# Designing a nanobody against an ArsR family regulator

The target is an ArsR family transcriptional regulator from Verrucomicrobiota.

Target sequence: MIRCTGKLSGICRPGRPRRITLPAWRSARAVDNPSQLFKAFADTTRLRILNLLAQRDHCVCEFQGILRLPQPTISRHLAYLRRSGLVQEARYGKWIMYSLAEPRNEVHAALLHCVRGCFPKIDFLQRDIERDKKTKPILCR

Starting nanobody binder, numbered sequentially like the target: QVQLQESGGGLVQAGGSLRLSCAVSGISIRFAIMYWYRQAPGKQRELVAIINFLDYTQYADSAKGRFTISRDNTKNTVYLQMDNLKPEDTAVYYCNAESVYGSYWGQGTQVTVSS

All structures and outcomes here are computed predictions, untested by experiment.

## The binder's CDR1 and CDR3 loops

The first baseline is the starting design, which has no reliable pose and so no contacts to assign. What is the predicted binding outcome of E98M+S99G+Y101W, all in CDR3?

Result: No meaningful shift, so the baseline stays. Trp101 packs against target Leu100 and Glu102, hydrogen-bonding to the latter, while Met98 and Gly99 only graze target His113 and Arg116.

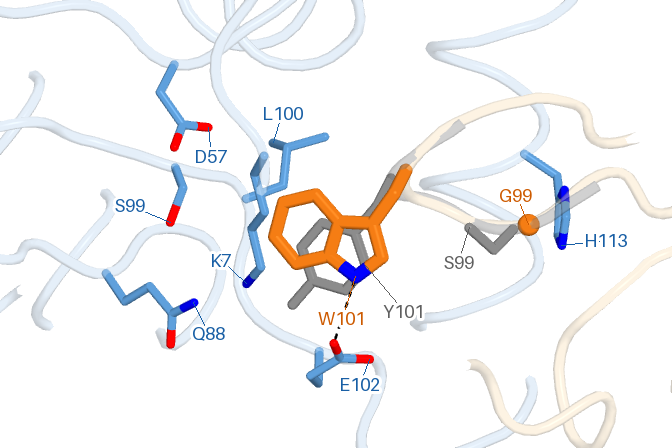
Y101W and S99G near target Leu100, Glu102 and His113, with old side chains gray, new ones orange and target residues blue. The close-ups each come from a single predicted structure, whose polar contacts are dashed; the description keeps to bonds found in a majority of the models.

Does F31Y+S99Y+Y101L, which also reaches into CDR1, make that unplaced binder bind more tightly or more loosely?

Result: More loosely, by prediction. The pose remains uncertain, so contacts offer no explanation.

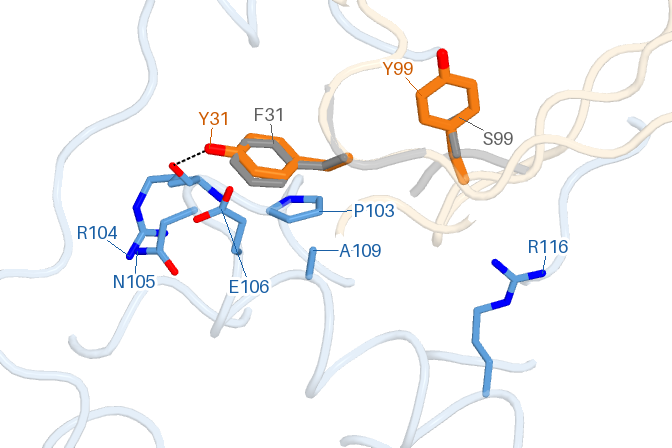
F31Y and S99Y near target Pro103, Glu106 and Arg116, with the old binder overlaid on the new pose.

Again from the start, does F31Y+Y101R favour binding or disfavour it?

Result: The prediction favours it, and this becomes the baseline. Tyr31 lies against target Pro103, Asn105, Glu106 and Ala109, and its backbone hydrogen-bonds to target His113. Arg101 forms a salt bridge with target Glu102 and a hydrogen bond to the target's Leu100 backbone. A ring on a broad surface and a matched charge plausibly anchor the binder together.

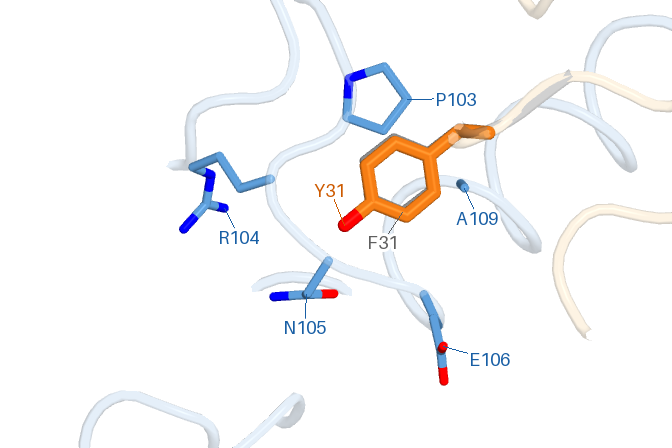
F31Y beside target Pro103 to Glu106 and Ala109, with the old binder overlaid on the new pose.

## CDR2 and its neighbouring loops

In CDR2, binder Phe53 packs against target Glu106, Ala109, Ala110 and His113. Binder Tyr56 brushes target Cys12, and binder Ser103 brushes target Arg116. Can you tell whether F53N+Y56G+S103D affects binding?

Result: It seems to: predicted binding weakens sharply. No dependable pose remains, perhaps because small, polar asparagine cannot cover the helix as phenylalanine does.

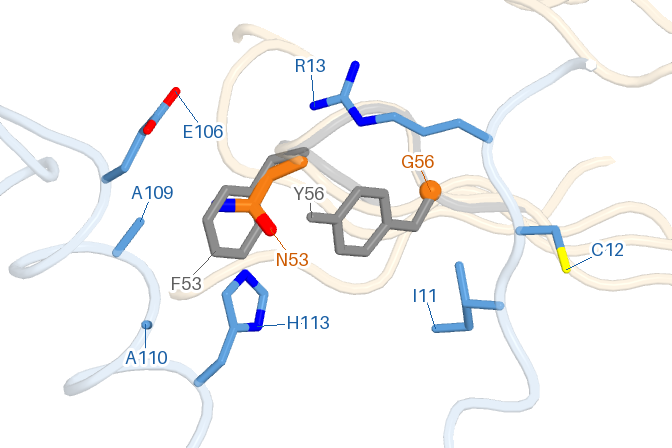
F53N and Y56G overlaid on the baseline pose, near target Cys12, Ala109, Ala110 and His113.

Binder Arg30 has no steady target contact, and Tyr56 has only its light touch. What is the outcome of R30K+Y56T?

Result: A predicted improvement, and both substitutions are kept. Neither new residue steadily touches the target, so contacts do not explain the gain.

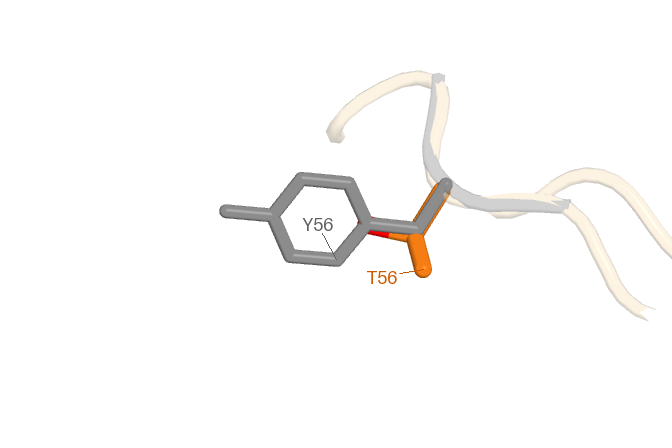
Y56T, with the old binder overlaid on the new pose and no target residue close enough to draw.

Binder Ala32 and Gly102 graze target His113 and Arg116 respectively, while binder Asp55 makes no lasting contact. Does A32K+D55N+G102A bind more tightly or more loosely than the baseline?

Result: Far more loosely, in the prediction. The pose becomes uncertain. A long, charged lysine may fit poorly in alanine's place, though its effect is not isolated.

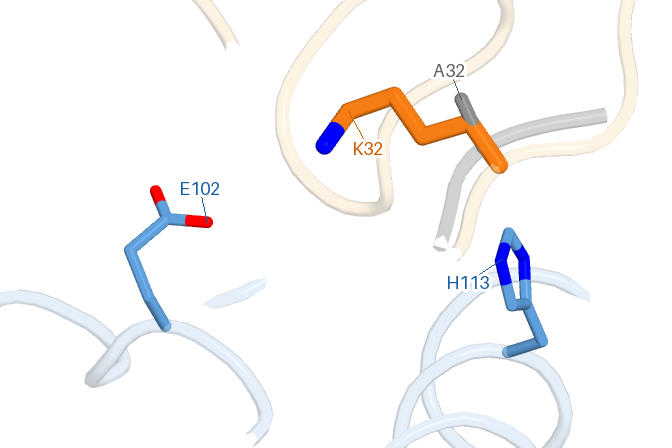
A32K overlaid on the baseline pose, near target Glu102 and His113.

Binder Tyr31 now covers target Pro103 to Glu106 and Ala109, while binder Phe53 rests on the target helix from Glu106 to His113. Does Y31S+F53W favour binding or disfavour it?

Result: The prediction strongly disfavours it. The binder has no clear placement. Serine gives up a ring and tryptophan enlarges one, and either could spoil the fit.

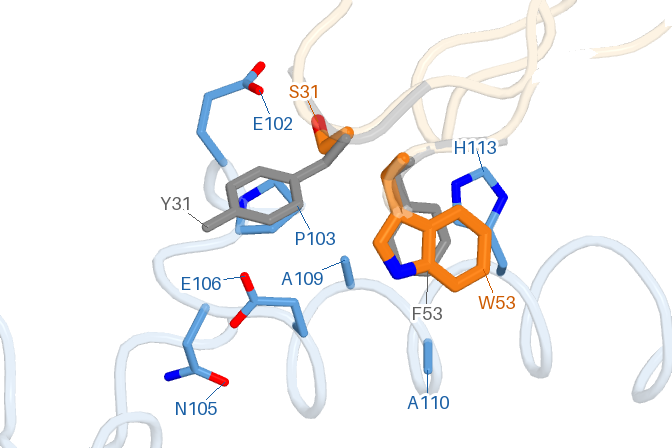
Y31S and F53W overlaid on the baseline pose, near target Pro103, Glu106, Ala109 and His113.

## CDR3 and the target's Glu102 and Arg116

Binder Arg101 pairs with target Glu102, binder Ser103 skims target Arg116, and binder Tyr104 has no steady partner. Does R101G+S103D+Y104W affect binding?

Result: It seems to: modelled binding weakens greatly. The pose is again unresolved. Glycine cannot form the salt bridge, a likely cost, but S103D also appeared in an earlier large drop and may contribute.

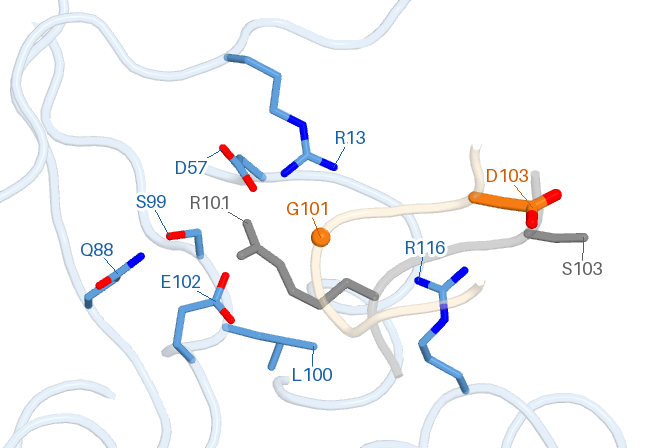
R101G and S103D near target Asp57, Glu102 and Arg116.

Binder Asn52 has no steady contact. The backbone of binder Ser99 hydrogen-bonds to target Arg116, which binder Gly102 grazes. What is the outcome of N52D+S99T+G102A?

Result: A computed improvement, giving a new baseline. The substituted positions keep much the same contacts, but their neighbours gain some. Binder Glu98 packs against target Arg116, while binder Arg101 packs against target Leu100 and bonds to Arg116 through its own backbone. Threonine and alanine restrict a backbone more than serine and glycine do, so they may steady CDR3.

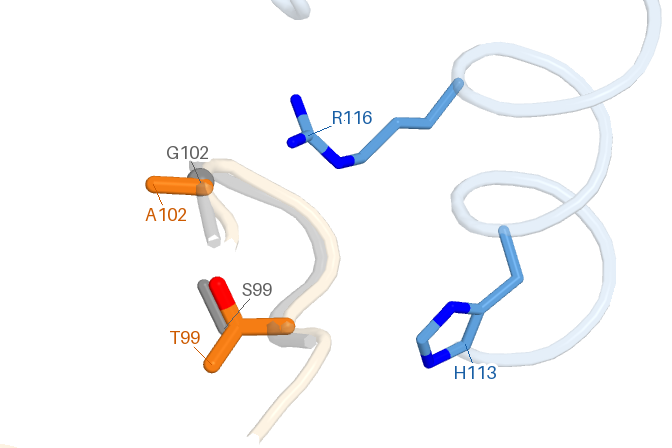
S99T and G102A near target His113 and Arg116.

Binder Arg101 now bridges to both Asp57 and Glu102 of the target. Binder Tyr31 holds its patch, and binder Ala102 skims target Arg116. Does Y31L+R101Y+A102S bind more tightly or more loosely?

Result: Much more loosely, by prediction. No reliable pose emerges, probably because the ring at 31 and the charge at 101 disappear together.

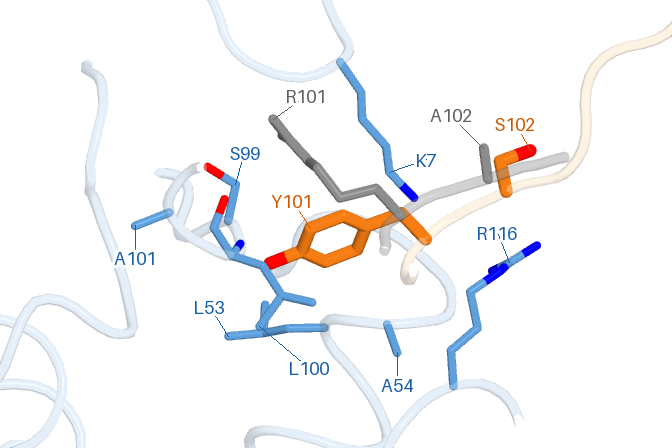
R101Y and A102S overlaid on the baseline pose, near target Ala54, Leu100 and Arg116.

## Around the target's His113 helix

Binder Ile33 leans on target His113, as does binder Phe53, which also covers target Glu106, Ala109 and Ala110. Does I33V+F53L favour binding or disfavour it?

Result: The prediction disfavours it heavily. Val33 hardly reaches His113, and Leu53 packs only against Ala109. CDR3 also loses packing against target Arg116 and Leu100. Both replacements are hydrophobic but smaller, suggesting that size and shape matter here.

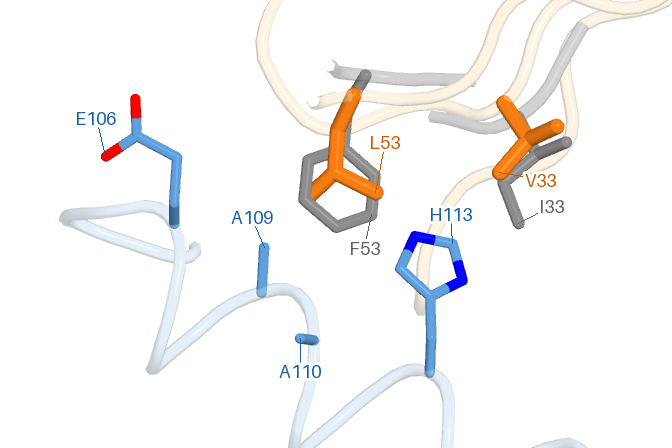
F53L and I33V beside target Glu106, Ala109, Ala110 and His113.

Binder Tyr31 spans the target loop leading into this helix, and binder Arg101 holds target Asp57 and Glu102. Can you tell whether Y31V+R101S affects binding?

Result: It seems to: predicted binding falls steeply. The placement becomes unreliable. These short side chains presumably replace neither the ring's surface nor arginine's reach and charge.

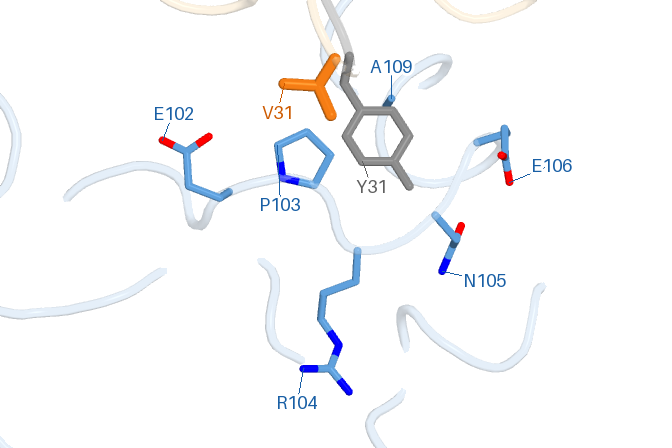
Y31V overlaid on the baseline pose, near target Glu102 to Glu106 and Ala109.

Binder Glu98 packs and forms a salt bridge with target Arg116, which binder Ala102 brushes. Binder Asp55 has no steady partner. What is the outcome of D55N+E98D+A102G?

Result: A predicted reduction. Asp98 loses Arg116 and only grazes target His113, while Asn55 and Gly102 contact no more than their predecessors. Binder Tyr31 and Arg101 also lose packing against target Arg104 and Leu100 respectively. Aspartate keeps the charge but, one carbon shorter, probably cannot reach.

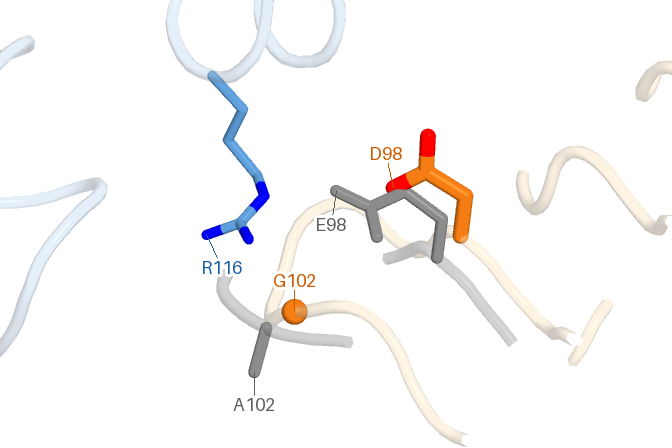
E98D and A102G near target Arg116.

Binder Gln58 makes no lasting contact, and the backbone of binder Thr99 bonds to target Arg116. Does Q58K+T99Y bind more tightly or more loosely?

Result: Far more loosely, as modelled. Lys58 finds no steady partner. Tyr99 packs against target Glu102 and Pro103 and hydrogen-bonds to Glu102, but the pose shifts. Binder Val100 loses its packing against target Pro103 and Leu112, and binder Phe53 loses target Glu106. The bulky ring seems to win contacts by displacing others.

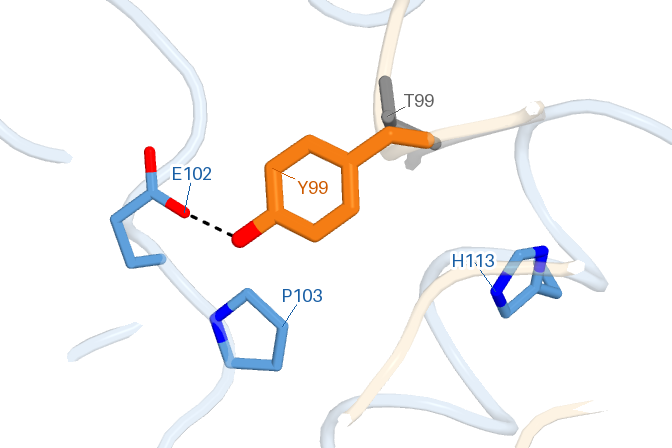
T99Y near target Glu102, Pro103 and His113.

## Across the target's loop and helix

Binder Tyr31 covers target Pro103 to Glu106 and Ala109, binder Arg101 holds its two acidic partners, and binder Ala102 skims target Arg116. Does Y31F+R101I+A102G favour binding or disfavour it?

Result: The prediction strongly disfavours it. Phe31 keeps all of tyrosine's contacts, but Ile101, like Gly102, merely brushes Arg116, and binder Glu98 stops packing there. The lost salt bridges are the likeliest cause.

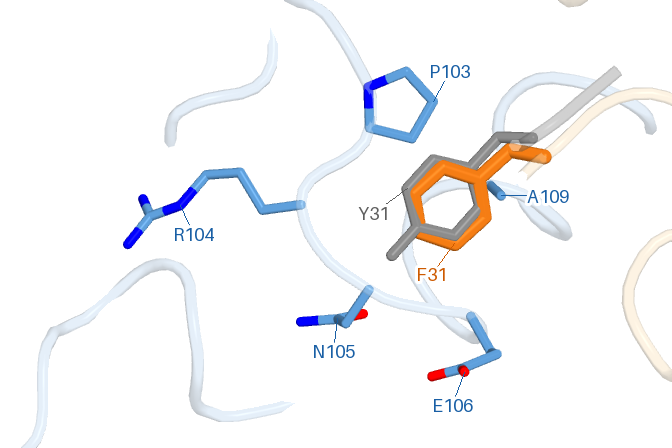
Y31F beside target Pro103 to Glu106 and Ala109.

Binder Val100 nestles against target Pro103, Leu112 and His113, with binder Ile33 also on His113 and binder Tyr31 on its usual patch. Does Y31F+I33L+V100M affect binding?

Result: It seems to: predicted binding is far weaker. No trustworthy pose remains. Since Phe31 kept its contacts in the previous variant, suspicion falls more on the reshaped side chains at 33 and 100.

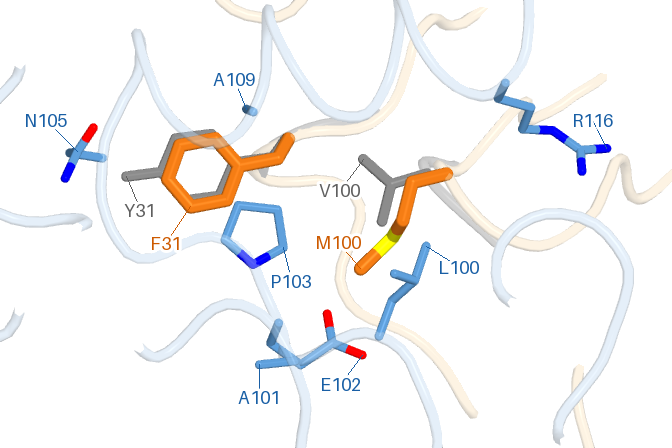
Y31F and V100M overlaid on the baseline pose, near target Pro103, Ala109 and Arg116.

Binder Phe53 sits on the target helix, binder Arg101 bridges target Asp57 and Glu102, and binder Ala102 grazes target Arg116. What is the outcome of F53Y+R101K+A102E?

Result: A large predicted reduction. Tyr53 hydrogen-bonds to the target's Ala110 backbone but loses Glu106. Lys101 keeps target Glu102, Leu100 and Arg116 but loses Asp57, and binder Glu102 only skims Arg116. Binder Glu98 loses its packing against Arg116, and binder Thr99 its bond. Arginine's broad charged tip may serve two acids better than lysine's can.

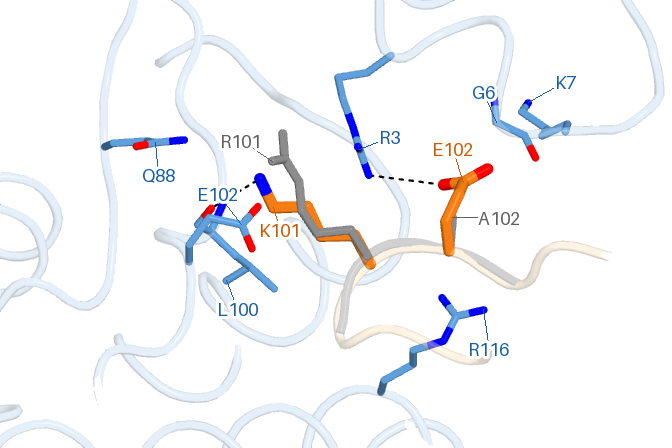
R101K and A102E near target Leu100, Glu102 and Arg116, with the old binder overlaid on the new pose.

## What this target wants

The best design carries R30K+F31Y+N52D+Y56T+S99T+Y101R+G102A. It has a confidently modelled interface and is predicted to bind far better than the start.

Final sequence: QVQLQESGGGLVQAGGSLRLSCAVSGISIKYAIMYWYRQAPGKQRELVAIIDFLDTTQYADSAKGRFTISRDNTKNTVYLQMDNLKPEDTAVYYCNAETVRASYWGQGTQVTVSS

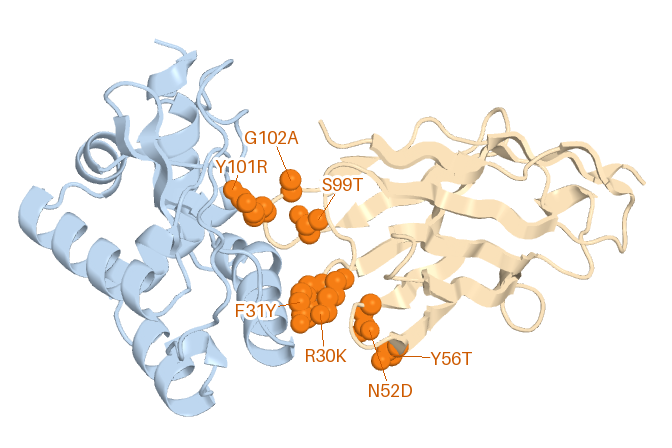
The final complex, with the target pale blue, the binder pale orange and side chains that differ from the start as orange spheres.

Every variant combines substitutions, so preferences at single positions are inferences. The predictions favour an aromatic ring at binder position 31, tyrosine in the best design, over the target's Pro103 to Ala109 stretch. Along the target helix they favour binder Phe53, Ile33 and Val100 fitted around His113, with binder Leu54 against target Glu106.

They also favour long, complementary charges: binder Arg101 for target Asp57 and Glu102, and binder Glu98 for target Arg116. A compact residue at binder position 99 keeps its backbone bonded to Arg116.

The predictions argue against dropping the ring at 31, removing the charge at 101, shortening the acid at 98, adding bulk at 99, or reshaping the hydrophobic side chains on the helix, even conservatively.